# A helical minibinder against a Rhizobium/Agrobacterium nuclease

A tryptophan in a loop near the target's C terminus is the most distinctive residue of this site, which is otherwise mostly helical and rich in charged side chains. The target is an SNase domain-containing nuclease from the Rhizobium/Agrobacterium group, and the binder is a 75-residue minibinder with four helices.

Target sequence: MIGAMIICASLTAVDGDTVKCDGQNMRLLGHGVVDVRGIDTPEVGIHAKCEKERKLALIAKRHLADLIRDKRIKIEAKGIDDFDRPLVNLYLPDGREIGQILLRDGTAREWRPGSKNDWCK

Starting binder sequence: MSPLERFAELLERYPREADEFDRYLDGVFDYRRSLRDRRRAARRFARAMERFYRRYPGPEDEALAAARAIRRLLQ

Modelled complex:
């Protein structure tokens, strides 16, 4: 079972559910279970399928960036996704898990294998 | 659908108003401002939503919920 803590000198938001740790992209699991459930945020830029998705993606990215900026974020490795990126949970210094904050604030949806999130509907 | 999703959907129909709300959101996410000033930007966003609601009657509860959701991002 994977549960190793990852050390980052530099941590930045790539989009609403992806961070870059010292050059390595990592996907937020959102306190889920690998291969069973996680979180998803809208796609940024050219991958967005509509203006609604594009706007939500920018909000989600800016929110994640704001949550992690200038904080000591604890990073827990949970697994690896289909693109060989680490699947991680991020924790604020007060112990709150960031994926749960994203769900409560409405910038992320729950995700399950086989489900399709359509941010344009 | 979350309140932020409903807000984004509503603004697809009103692109002129969307530009105005985007400017308020820039203030909400401006990390160089104090938290007090960013919260003020969120309050101004909420007031703009109230004015929008009076002008464009429709799913008003959804619009007001969106305003509250933006303020929550700073909590």
């Amino acid at each position: 079972m994977i549960g190793a803590m990852i050390i980052c000198a530099s941590l930045t938001a790539v989009d609403g559910d992806t961070v870059k740790c010292d050059g390595q992209n990592m996907r937020l699991l959102g306190h889920g279970v690998v291969d069973v459930r996680g979180i998803d945020t809208p796609e940024v830029g050219i991958h967005a399928k509509c203006e609604k998705e594009r706007k939500l993606a920018l909000i989600a990215k800016r929110h994640l960036a704001d949550l992690i900026r200038d904080k000591r974020i604890k990073i827990e490795a949970k697994g690896i996704d289909d693109f060989d990126r680490p699947l991680v949970n991020l924790y604020l210094p007060d112990g709150r898990e960031i994926g749960q904050i994203l769900l409560r604030d409405g910038t992320a949806r729950e995700w399950r294998p086989g489900s399709k999130n359509d941010w344009c509907k | 659908m979350s309140p932020l999703e409903r807000f984004a959907e509503l603004l697809e129909r009103y692109p002129r108003e969307a530009d105005e709300f985007d400017r308020y959101l820039d203030g909400v996410f401006d990390y160089r401002r104090s938290l007090r000033d960013r919260r003020r930007a969120a309050r101004r966003f909420a007031r703009a939503m109230e004015r929008f609601y009076r002008r464009y009657p429709g799913p008003e509860d959804e619009a007001l919920a969106a305003a509250r959701a933006i303020r929550r991002l700073l909590q």

In the starting model, binder helix 1 runs past target E51, K52 and L56 and reaches R109 and that tryptophan, W119. Helix 2 faces target K55, I59, R62 and H63. The following loop and helix 3 meet target R69 and D66, and helix 4 meets target H63 and D105.

All structures and outcomes here are computed rather than measured, so any of them may be mistaken. Each variant is made from the running best and compared with it, and mutations always refer to binder residues.

## The N terminus

With L4K in place, the binder is predicted to bind far worse than the starting design. Binder L4, in helix 1, only grazes target L56, I59, D105, G106 and T107, yet with lysine there the complex has no reliable arrangement. The likely trouble is that a charged amine ends up beside two aliphatic target side chains, and the nearby aspartate apparently does not repay the cost of stripping its water. The leucine stays.

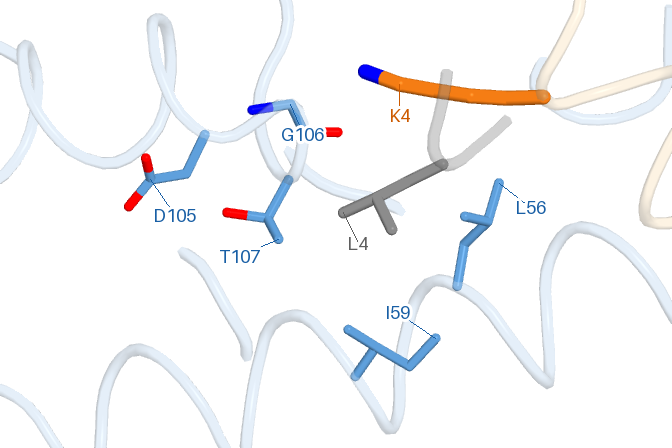
L4K laid onto the earlier design's pose, with the old side chain in gray, the new one in orange, and target L56, I59, D105, G106 and T107 in blue. Only one of the repeated predictions is pictured each time, with dashes for its possible hydrogen bonds; the text follows the consensus of the predictions, so the two can differ.

The predicted affinity of the S2N variant, set against the running best, comes out far ahead. Binder S2, in the N-terminal loop, hydrogen bonds to the backbone of target G106. Asparagine keeps that bond and also lies against the glycine, while binder E5 gives up its contact with target W119. Glycine leaves its backbone accessible, and the larger amide probably covers it better than a hydroxyl can. S2N is carried forward.

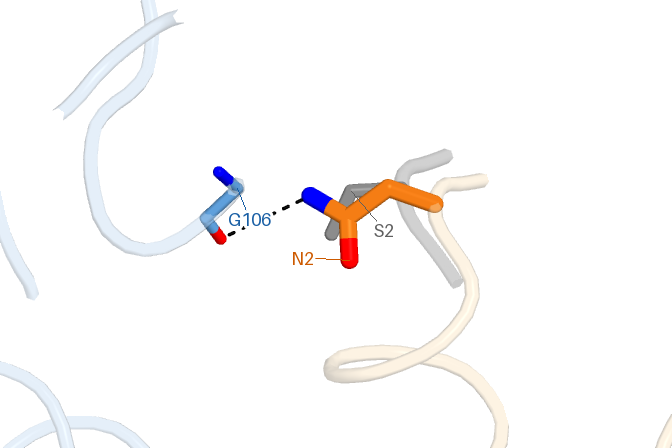
S2N beside target G106.

## Helix 1 and the contacts around target H63

The binder bearing E5D/L73N underperforms the running best by a wide margin in the prediction. Binder E5 rests against target L56 and forms a salt bridge with R109, while binder L73, in helix 4, touches target H63 and D105. The double mutant cannot be placed with confidence. Aspartate may be too short to reach the arginine, and asparagine puts a polar amide in place of a nonpolar contact, but this variant cannot apportion the blame.

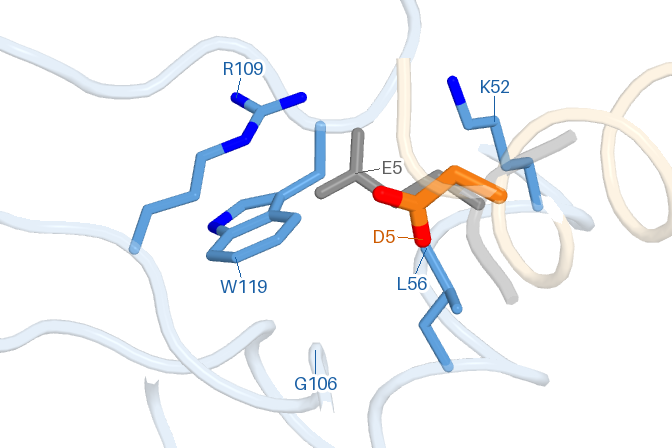
E5D laid onto the earlier design's pose, with target K52, L56, G106, R109 and W119.

In the E9A/F29Y variant, modelled recognition of the target is far poorer than in the running best. Alanine at binder position 9 still touches target K52, as the glutamate does. Tyrosine at position 29 keeps the phenylalanine's contacts with target R62 and H63 and adds D66, which binder Y31 now touches too, while binder L73 loses target D105. These contacts do not readily explain so large a drop. Removing an acid near a lysine or partly burying a hydroxyl could each contribute, and neither mutation is kept.

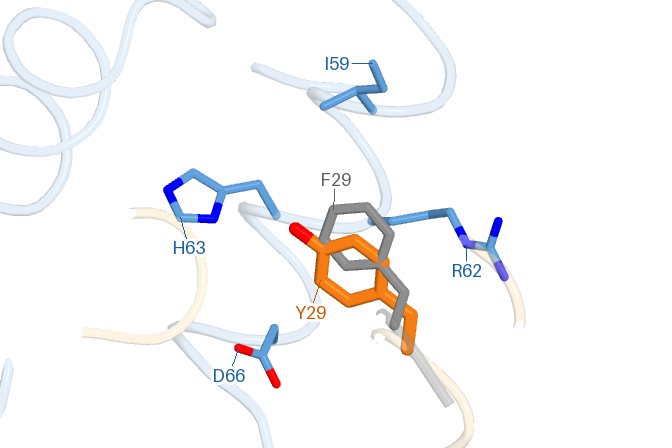
F29Y with target I59, R62, H63 and D66.

With E5F in place, the binder is expected to hold the target much less well. The glutamate lies along target L56 and pairs with R109, whereas the phenylalanine variant finds no convincing way to dock. A ring might suit the leucine, but it cannot supply the negative charge that complements the arginine, and its bulk may be hard to accommodate.

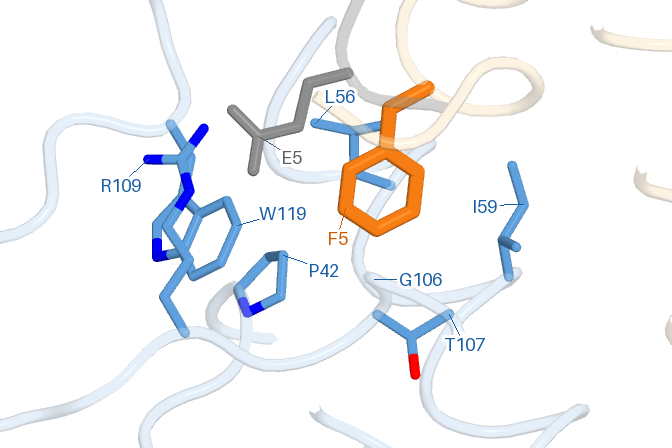
E5F among target residues including L56, G106, R109 and W119.

Set against the running best, the computed affinity of the L73V variant falls far behind. The leucine reaches target H63 and D105, and with valine the binder's position becomes uncertain. Both side chains are hydrophobic, so the difference probably lies in shape: valine is shorter, and its beta branch is less comfortable in a helix. A change at this position alone can evidently be costly, which makes L73N a credible contributor to the earlier loss.

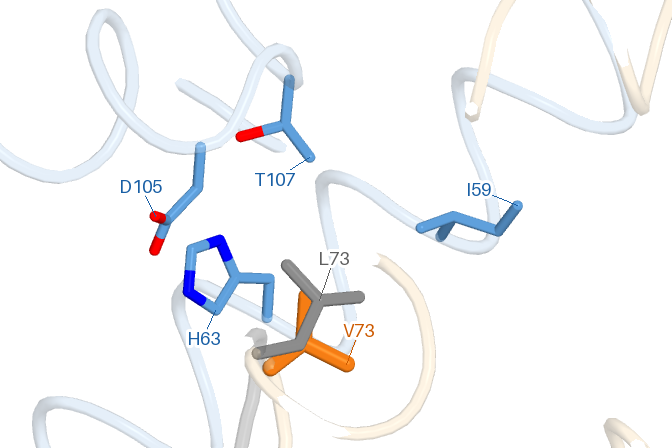
L73V with target I59, H63, D105 and T107.

The binder bearing E12L is predicted to underperform the running best by a long way. Binder E12 touches target E51, and leucine touches both E51 and K52. Binder E9 gains a salt bridge to target K52, while binder A8 loses its contact with that lysine. On paper this looks like a fair exchange, so the contacts leave the result unexplained. In the starting model E12 hydrogen bonds to the backbone of target K52, and losing that capacity may matter.

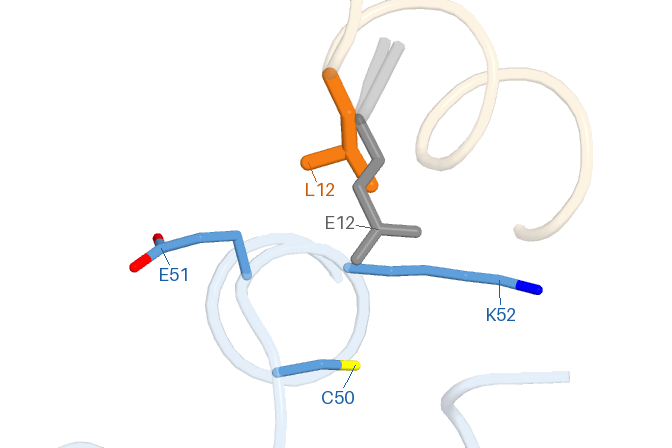
E12L with target C50, E51 and K52.

## Around target I59 and D105

In the F29Q/L73W variant, predicted recognition is much poorer than in the running best. Binder Q29 keeps target R62, loses H63, and both touches I59 and hydrogen bonds to its backbone. Binder W73 retains target H63 and D105, adds I59, and hydrogen bonds to the D105 backbone. However, the binder shifts, separating its A8 from target L56, its E9 from target K52 and its R72 from target D105. The local gains seem to come at the expense of the wider fit, though either mutation could drive the movement.

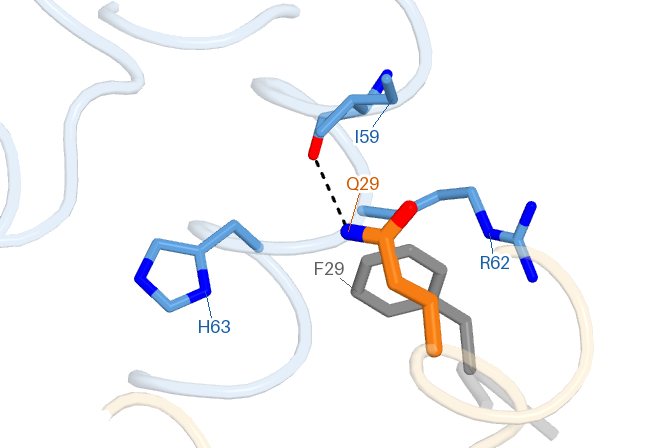
F29Q with target I59, R62 and H63.

With L4W in place, the binder is modelled as binding far more weakly. The leucine sits lightly against target L56, I59 and the stretch from D105 to T107, and the tryptophan variant has no well-defined bound position. The indole may simply be too large. Taken with L4K, this suggests a confined, partly nonpolar space that accepts neither a positive charge nor much extra bulk.

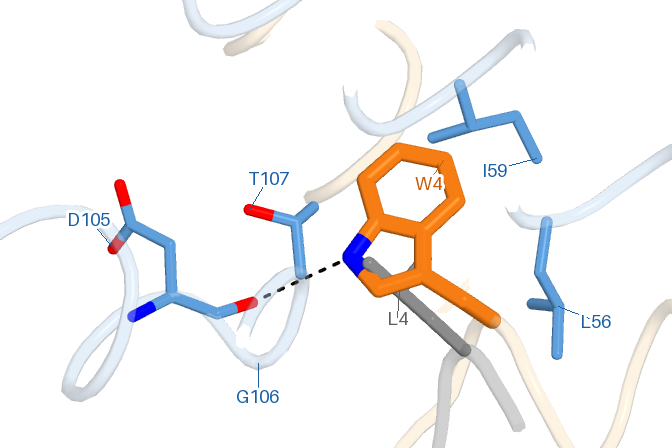
L4W with target L56, I59, D105, G106 and T107.

The expected affinity of the N2Q/F29Q variant comes out far behind that of the running best. Binder N2 hydrogen bonds to target G106, and binder F29 lies against target R62 and H63, but the double mutant yields no trustworthy complex for comparison. An extra methylene may misplace the amide at position 2, and glutamine lacks the flat face of the ring at position 29. Both variants containing F29Q fare badly, although neither isolates it.

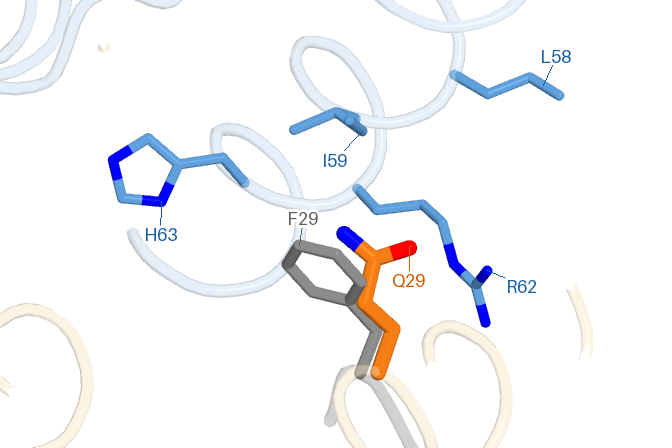
F29Q laid onto the earlier design's pose, with target L58, I59, R62 and H63.

The binder bearing R72A falls far short of the running best in predicted binding. Binder R72, in helix 4, lies against target D105, which alanine only just reaches. The pair forms a salt bridge in the starting model, so the truncation plausibly removes electrostatic attraction as well as contact surface. The running best still carries only S2N.

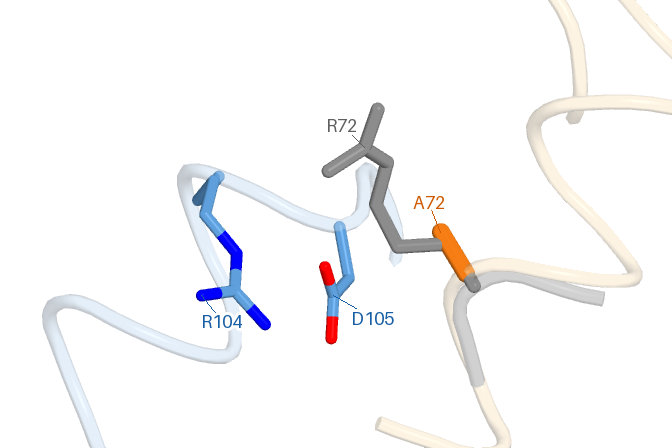
R72A with target R104 and D105.

## From target K55 across the interface to R69

In the L11M variant, computed recognition of the target is greatly improved over the running best. Leucine and methionine at this helix 1 position both touch target K55, and with methionine, binder A8 touches that lysine too. Lysine offers a long aliphatic stem beneath its charge, and a flexible, unbranched methionine may fit along it more closely, letting the helix settle. L11M joins S2N in the running best.

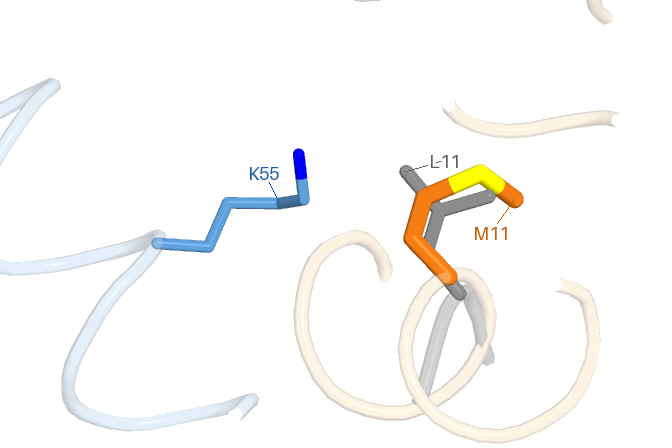
L11M beside target K55.

With E5F placed on this new background, the binder is predicted to bind far worse. Binder E5 still touches target L56 and pairs with R109 in the running best, and replacing it again leaves the docking unresolved. The gain at position 11 apparently cannot make up for exchanging this acid for a ring.

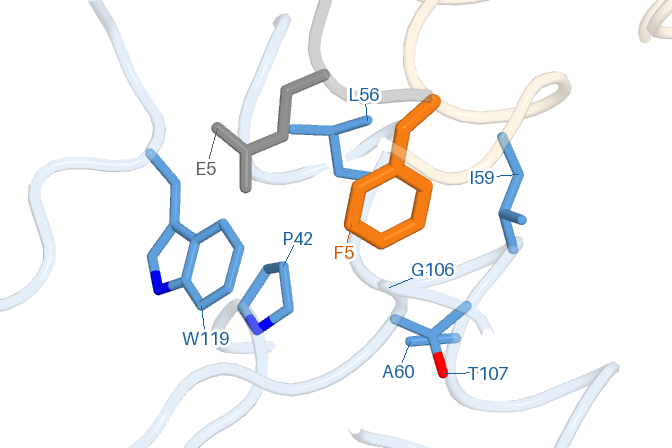
E5F among target residues including L56, I59, G106 and W119.

The modelled affinity of the L73V variant, now set against the S2N/L11M design, comes out far behind. The leucine's contacts with target H63 and D105 give way to a complex too uncertain to interpret. Seeing this on both backgrounds strengthens the inference that the position needs leucine's reach or shape.

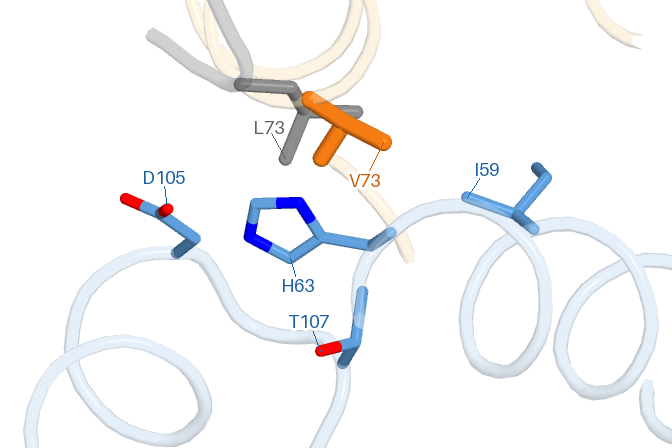
L73V with target I59, H63, D105 and T107.

The binder bearing D22R heavily underperforms the running best in the prediction. Binder D22, in helix 2, forms a salt bridge with target K55, and the arginine variant settles into no dependable orientation. Reversing the charge presumably turns attraction into repulsion, at the same lysine that binder A8 and M11 lean on. The aspartate stays.

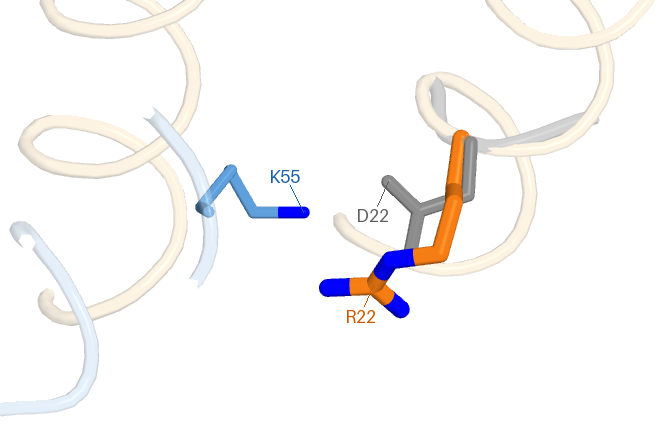
D22R laid onto the earlier design's pose, beside target K55.

In the D19P/Y31F variant, predicted recognition is improved over the running best. Binder position 19, in helix 2, makes no persistent target contact as either aspartate or proline. In the following loop, binder Y31 touches target R69, whereas F31 lies against A65, D66 and R69 and makes a backbone hydrogen bond to R69. Binder R38 also comes close to target R69, a potentially repulsive pairing.

Losing the hydroxyl may let the ring sit more snugly, but proline could also help by stiffening the start of helix 2, so the credit cannot be assigned. Both mutations are carried forward.

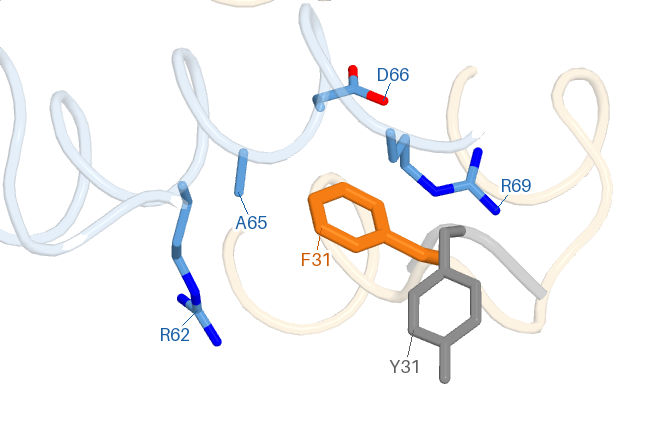
Y31F with target R62, A65, D66 and R69.

With M11D in place, the binder is expected to bind far worse than the running best. Methionine lies against target K55, and the aspartate variant gives no credible bound arrangement. An acid near a lysine sounds attractive, but binder D22 already pairs with that charge. Since leucine is tolerated here and methionine preferred, position 11 probably serves to cover the lysine's nonpolar stem. Aspartate is also a poor helix former.

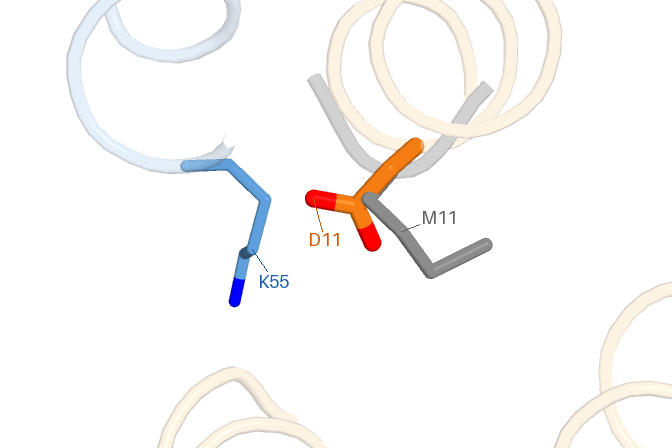
M11D beside target K55.

## The whole interface

The best design overall is S2N/L11M/D19P/Y31F. It is predicted to bind far better than the starting design, and its interface is modelled with confidence.

Final binder sequence: MNPLERFAELMERYPREAPEFDRYLDGVFDFRRSLRDRRRAARRFARAMERFYRRYPGPEDEALAAARAIRRLLQ

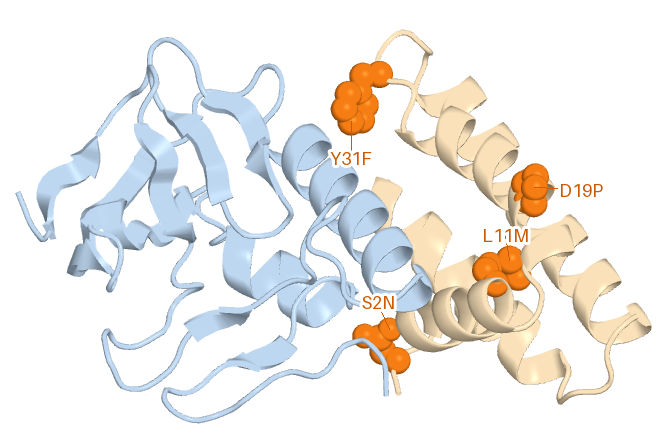
The final complex, with the target in pale blue, the binder in pale orange, and the side chains that differ from the start as orange spheres.

The predictions favor a binder that combines closely fitted nonpolar side chains with complementary charges. Near its N terminus, that means asparagine at position 2 for the backbone of target G106, leucine at 4 beside target L56 and I59, and glutamate at 5 for target R109. Target K55 is best served by methionine at binder position 11 together with aspartate at 22. Glutamate is preferred to leucine at position 12, where the final model has it hydrogen bonding to the backbone of target E51 and K52.

Further along, the favored binder keeps F29 and L73 against target H63, and R72 against target D105. Phenylalanine at binder position 31 covers target A65, D66 and R69, though its benefit is seen only together with proline at 19, and position 29 is likewise never changed alone. The salt bridges from binder D26 to target R62 and from binder R38 to target D66 appear in the starting and final models but are untested.

The predictions argue against lysine or a bulky ring at binder position 4, a ring at 5, an acid at 11, a positive charge at 22, and shorter side chains at 72 or 73. They also give little reason to chase additional contacts for their own sake, since several variants gain some locally and still have much weaker computed binding.